# Side-chain swaps in a nanobody against a bacterial Fido domain-containing protein

The target is a bacterial Fido domain-containing protein.

Target sequence: MNYLNMNQILAIYYEVIEHTGGAKGIRDVRLLESAIARPQATFTKKDLYPNVFSKAAALGHSIISNHPFIDGNKRTGYMTMRLFLNVNGYDMKAPLQEKYEFVMEIAKGMSKEKSIAKWLKEHSQKIEKTTS

Starting nanobody, numbered sequentially along the chain: QVQLVESGGGLVQAGGSLRLSCVVSGSISSILFMGWYRQAPGKQRELVAAIFSRGATIYVDSVKGRFTISKDNAKKTVYLQMNSLKPEDTADYFCNLIRLTPDFTQVWGQGTQVTVSS

Computed backbone of the complex, before any changes:
Amino acid sequence: MNYLNMNQILAIYYEVIEHTGGAKGIRDVRLLESAIARPQATFTKKDLYPNVFSKAAALGHSIISNHPFIDGNKRTGYMTMRLFLNVNGYDMKAPLQEKYEFVMEIAKGMSKEKSIAKWLKEHSQKIEKTTS
Amino acid sequence: QVQLVESGGGLVQAGGSLRLSCVVSGSISSILFMGWYRQAPGKQRELVAAIFSRGATIYVDSVKGRFTISKDNAKKTVYLQMNSLKPEDTADYFCNLIRLTPDFTQVWGQGTQVTVSS
């Protein structure tokens, strides 16, 4: 399992904010540290998030819902989930409108980690070579 | 359109070195991530190393200290320097590029074979 660290998530964030604009900055670094740690959280020496999809869901939910950044939390959280899946051998496949609605439901508090993980599993495939 | 072309694979003895190159054709704007994946026969494709546009890197544990990813923006090229090669490194190696777009556009190369003999 490949995990993302602070520098890697900040790399995503800075690319997002430079692309979209908006107010730059970290609103609360402790919320960002908490989000980064969640995929490896344990209870009774067992992973709370035992698979790639539940780990991605925990990471993305924390960024989107808890707003560690001043701006760009939704897009950063979304891109962080996609990158986490990609570095662990999965690629998200869904129409753009469904991806948008997925992110908005998280941001509105309508989705929790289990439902997010289910959506990711249903809309992701193992990475394979693209025929050209 | 963006295309990726890998080169530098081949046959090498254990302990040897190879340098893989991945040349990008087309626009390099909005690139989030470029990386190398590998796939051994009968195994799932796995990440080897990656580099973010701002220079942050990822290495899997099995290659830390042996492999180095780097880039040359002027040549639109990403490199994988592979040192202290082991038979376990035998695989097809694929270059990957991810753009920071709403659809998270992803491009793969056709791959280059690396064979490490004992």

All structures and binding outcomes here are computational predictions, and none has been measured.

## 1. L100R + F104Y

With these two CDR3 swaps, predicted affinity falls, so the starting design remains the parent sequence. Binder L100 lies against target E15, V16 and M79, whereas arginine reaches only H19. At binder position 104, tyrosine keeps target M79 but loses L83. Both swaps give up nonpolar contact, so either could be responsible.

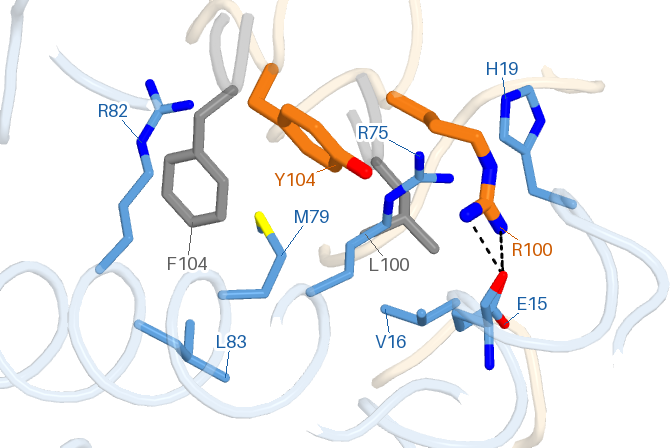
L100R + F104Y near target E15, V16, H19, M79, R82 and L83, with old side chains gray, new ones orange and target residues blue. Here and below, any dashes link polar atoms that lie close in one sampled model; the text counts only contacts that most of the models share.

## 2. S53N + F104E

Predicted binding is stronger, and this variant becomes the parent sequence. Binder E104 gives up target L83 but forms salt bridges with R82 and K99 and a hydrogen bond to Y78. In CDR2, N53 rests against target E15, where serine made a hydrogen bond. Charge pairing plausibly helps, though neither swap is tested alone.

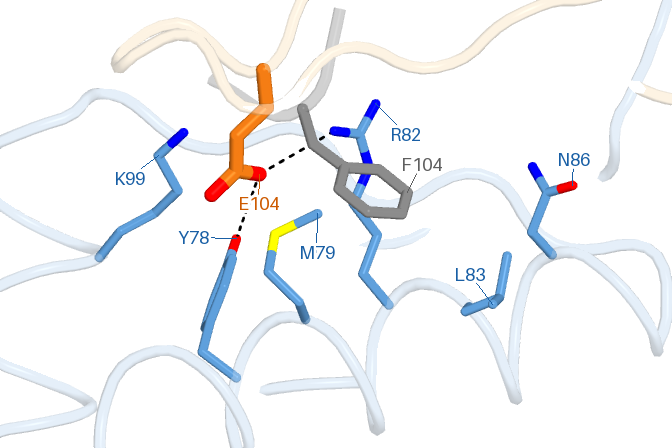
F104E with target Y78, M79, R82, L83, N86 and K99.

## 3. A56L + E104M

This pair comes out far behind in the prediction and is dropped. Methionine still touches target Y78, M79 and R82, but cannot keep glutamate's salt bridges. In CDR2, leucine meets target N7, which alanine only grazed. Lost charge pairing may explain the drop, as may extra bulk at binder position 56.

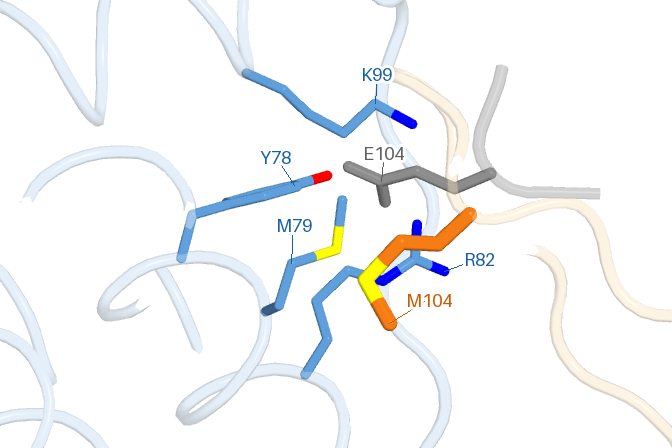
E104M beside target Y78, M79, R82 and K99.

## 4. I58K

Predicted binding is essentially unchanged, and the parent sequence stays. This CDR2 lysine keeps isoleucine's contact with target Q8, reaches N2 and V87, and hydrogen-bonds to the Y3 backbone. Meanwhile, binder E104 loses target Y78, so gains and losses may cancel.

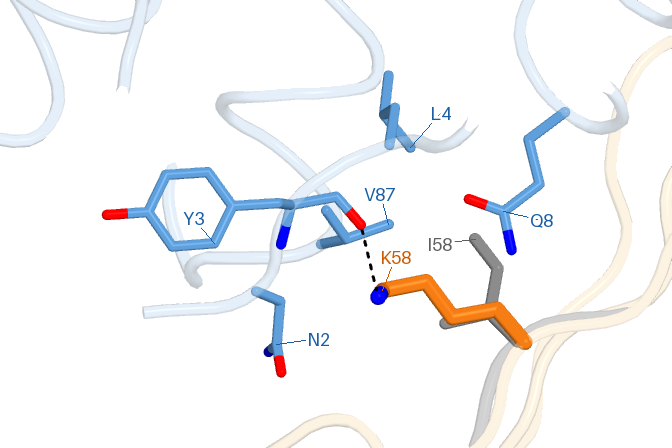
I58K among target N2, Y3, L4, Q8 and V87.

## 5. F52M

Predicted affinity decreases, so this CDR2 position keeps its phenylalanine. Both side chains touch target Q8, A11, I12 and L83, and the contacts alone do not explain the loss. A flat, rigid ring may fill this largely nonpolar patch better than a flexible chain.

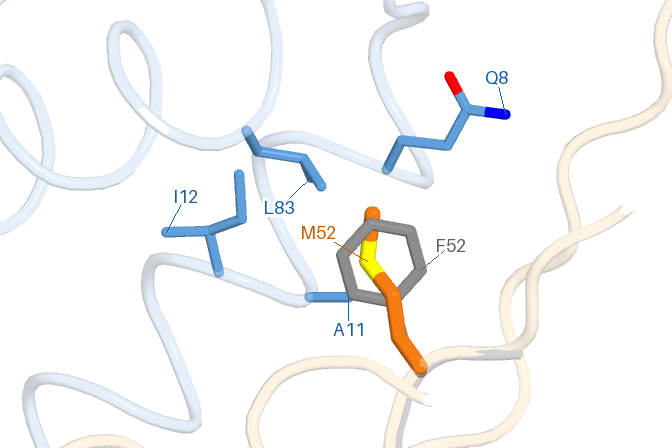
F52M against target Q8, A11, I12 and L83.

## 6. E104W

Predicted affinity rises, and W104 enters the parent sequence. The salt bridges to target R82 and K99 disappear, but tryptophan spreads across M79, R82, L83 and N86, while neighboring binder D103 picks up target Y78. This single swap suggests that covering the helix with a broad ring is worth more here than pairing charges.

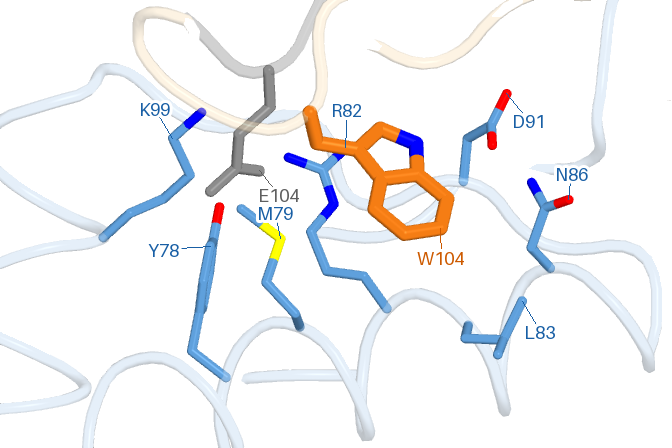
E104W with target Y78, M79, R82, L83, N86, D91 and K99.

## 7. F33L + T57V

The variant is about level with the parent sequence in the prediction and is not kept. In CDR1, leucine only brushes target L83, which phenylalanine lay against. In CDR2, valine preserves the hydrogen bond to target Q8, because that bond comes from the binder's backbone and needs no threonine hydroxyl.

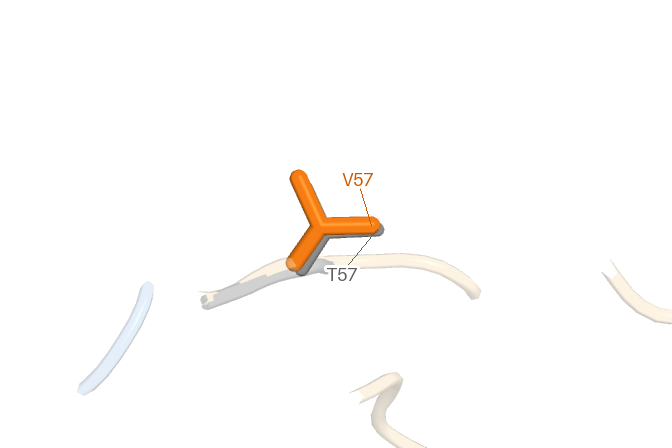
T57V, with no target residue close enough to be drawn.

## 8. I31T + F33V

These CDR1 swaps leave predicted affinity about where it was, and neither is retained. Binder position 31 only skims target E15 with either side chain. Valine at 33 loses target L83 and finds no stable replacement, suggesting that phenylalanine's contact contributes little.

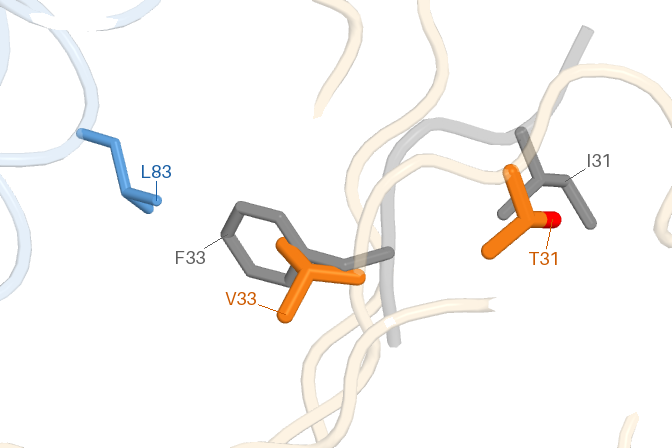
I31T + F33V, shown with target L83.

## 9. Q106R

There is no clear change in predicted binding, so the parent sequence stands. In CDR3, glutamine's hydrogen bond to target D91 becomes a salt bridge, and its backbone bond to target S132 disappears. Charged groups are costly to strip of water, which may offset the new attraction.

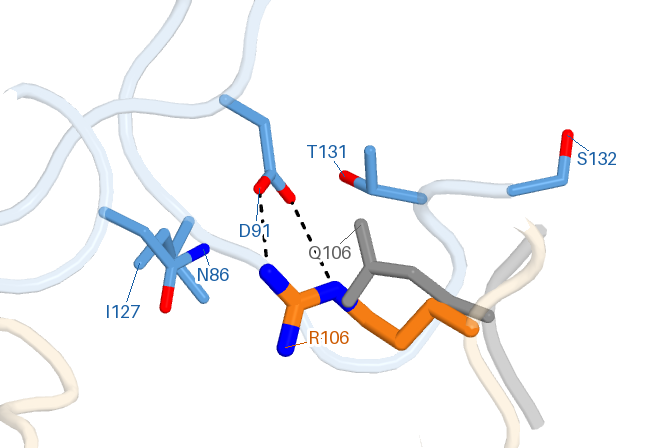
Q106R near target N86, D91, I127, T131 and S132.

## 10. A56S + L100I

The pair comes out ahead in the prediction and is carried forward. Serine hydrogen-bonds to target Q8, where alanine had only faint contact with N7 and A11. Isoleucine keeps target E15 and M79 and trades H19 for the nonpolar I12. The binder also shifts, bringing its L32 onto target A11 and its F33 onto target V87. Either swap, or the new seating, could supply the gain.

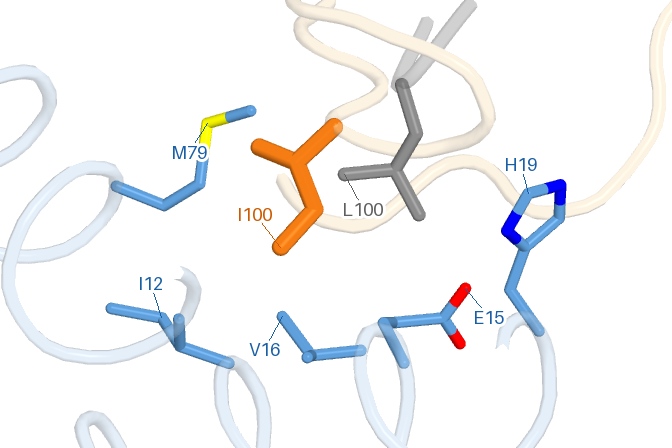
L100I among target I12, E15, V16, H19 and M79.

## 11. S56A + P102G

Predicted binding is reduced, and the parent sequence is kept. Returning to alanine removes the hydrogen bond to target Q8. Binder position 102 hardly meets the target with either residue, but glycine may loosen CDR3. The result fits a useful role for the serine hydroxyl without isolating it.

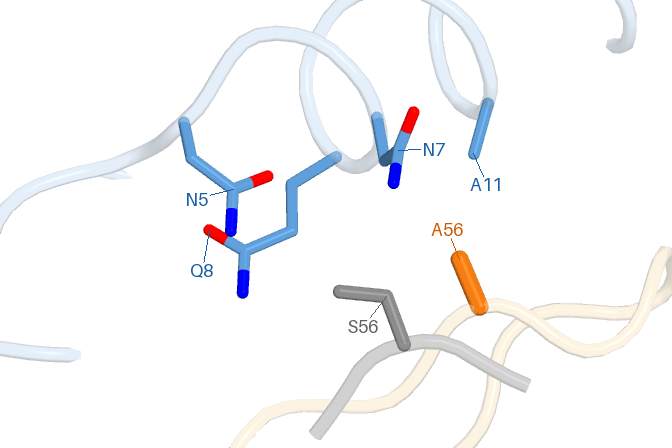
S56A beside target N5, N7, Q8 and A11.

## 12. S30A + F33Y

Predicted affinity holds roughly steady, and neither swap is adopted. Binder position 30 stays at the fringe of target E15. Tyrosine lies against target L83 and V87 just as phenylalanine does, and its hydroxyl finds no partner on the target.

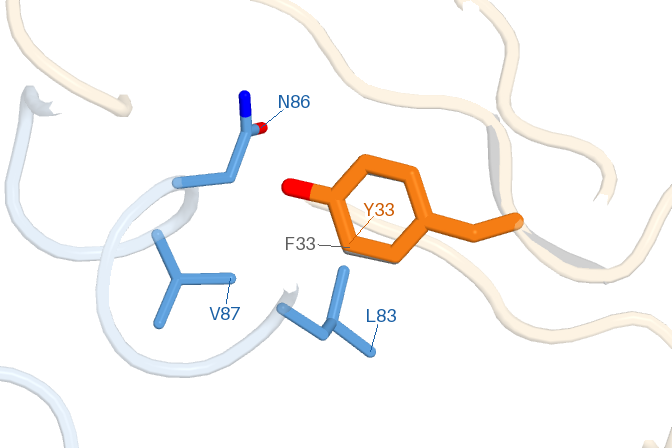
F33Y with target L83, N86 and V87.

## 13. N96F + I98V

Predicted affinity falls sharply, and the variant is discarded. In CDR3, position 96 only grazes target N86 before and after, while valine loses isoleucine's faint contact with target L83 and N86. Such small changes do not explain so large a drop. These residues may support the loop's shape, and several contacts elsewhere do rearrange.

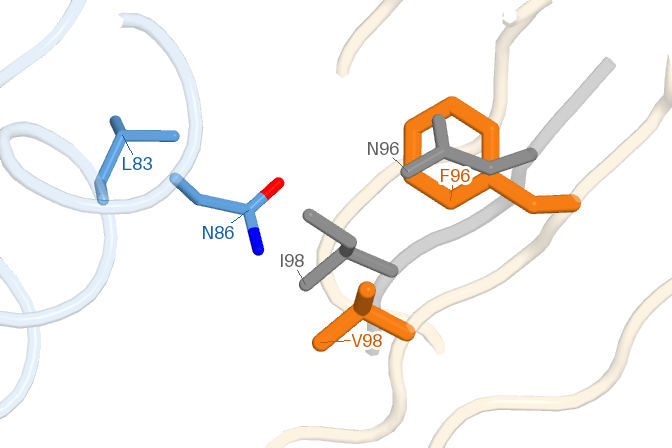
N96F + I98V near target L83 and N86.

## 14. L32F + I100S

Predicted binding is weaker, so the parent sequence is unchanged. In CDR1, phenylalanine keeps leucine's contacts with target A11 and I12 and adds E15. Serine hydrogen-bonds to target E15 but abandons I12 and M79. As with arginine earlier, a polar residue at binder position 100 loses nonpolar contact, a likely cost, though F32 may share the blame.

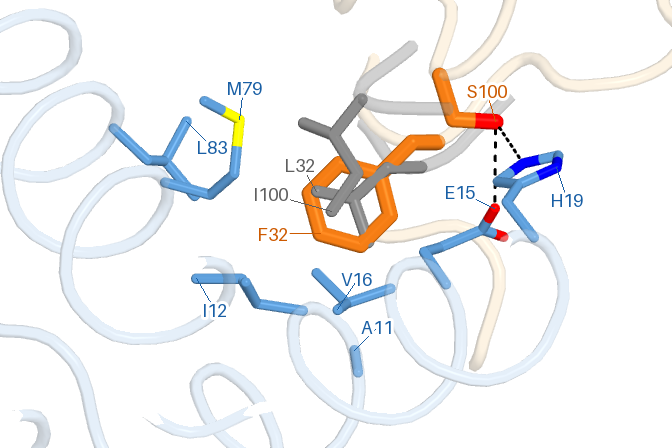
L32F + I100S with target A11, I12, E15, V16, H19, M79 and L83.

## 15. D103Y + W104Y

The prediction scarcely separates this variant from the parent sequence, which stays. Binder position 103 is peripheral with either residue. Y104 covers target M79, R82, L83 and N86 as tryptophan does, and hydrogen-bonds to N86, while binder Y37 loses a bond to that residue. Another aromatic ring appears able to serve in this setting.

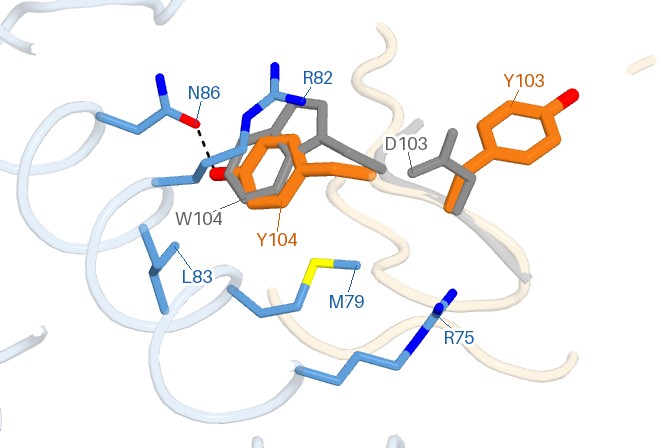
D103Y + W104Y beside target R75, M79, R82, L83 and N86.

## 16. L32N

This swap comes out behind in the prediction, so leucine is retained. Asparagine leaves target A11 and I12 to hydrogen-bond with E15, and binder N53 loses its own bond to E15. The variant seems to surrender nonpolar contact merely to change that glutamate's partner.

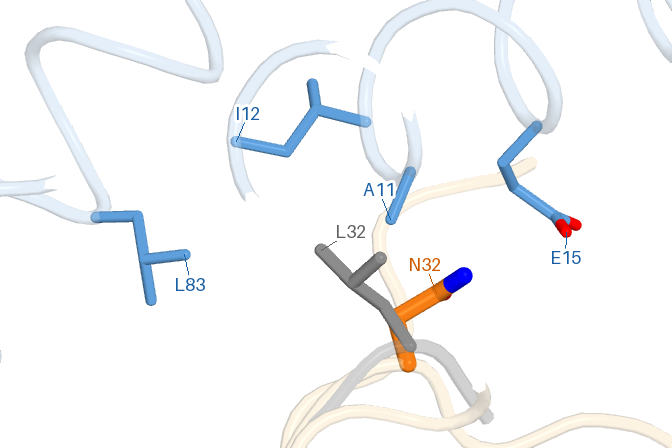
L32N with target A11, I12, E15 and L83.

## 17. F52V + Q106M

Predicted affinity decreases steeply, and the pair is dropped. Valine loses target L83 and scarcely reaches Q8. Methionine still touches target N86 and D91 but lacks glutamine's hydrogen bonds to them. The earlier F52M result points to the missing ring, though both swaps may contribute.

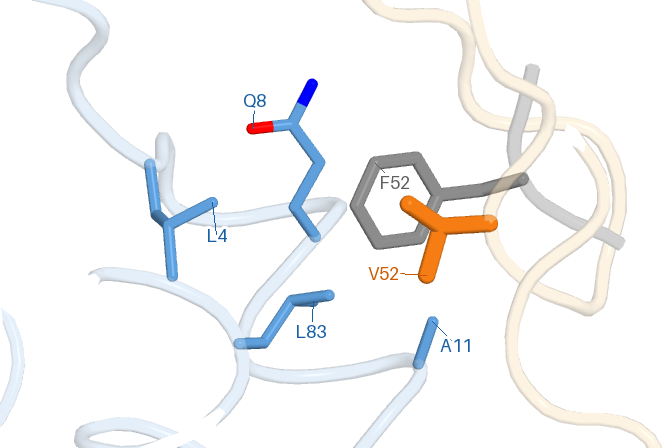
F52V near target L4, Q8, A11 and L83.

## The resulting design

The best design overall is variant 10, which carries S53N + A56S + L100I + F104W relative to the start. Its predicted binding is far stronger than the starting nanobody's, and its interface is modelled with confidence.

Final sequence: QVQLVESGGGLVQAGGSLRLSCVVSGSISSILFMGWYRQAPGKQRELVAAIFNRGSTIYVDSVKGRFTISKDNAKKTVYLQMNSLKPEDTADYFCNLIRITPDWTQVWGQGTQVTVSS

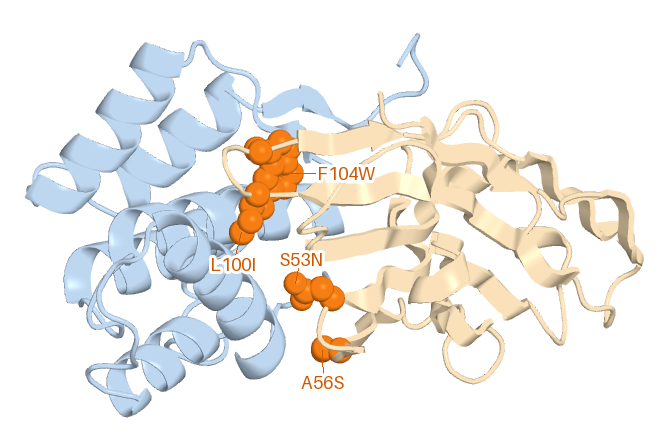
The whole final complex, with the target pale blue, the binder pale orange and side chains that differ from the start as orange spheres.

## What this target wants from a binder

The predictions favor nonpolar coverage of the helical surface around target A11, I12, M79 and L83. On the binder, that means a broad aromatic ring at 104, phenylalanine at 52, leucine at 32 and an aliphatic residue such as isoleucine at 100. Single swaps support the choices at 104, 52 and 32, while the evidence at 100 comes from pairs.

Around this patch, the favored design places hydrogen-bonding side chains: binder S56 to target Q8, N53 to E15, and Q106 to N86 and D91, although their individual contributions are not isolated. Framework residues, untested here, extend the interface to target N86, V87 and K126 through K129. Binder positions 30, 31, 33, 57, 58 and 103 appear tolerant of the swaps tried.

The predictions argue against polar residues at binder positions 32 and 100, against removing the ring at 52, and against changing N96 and I98 together. An added hydrogen bond or salt bridge does not reliably raise predicted affinity, particularly when it costs nonpolar contact.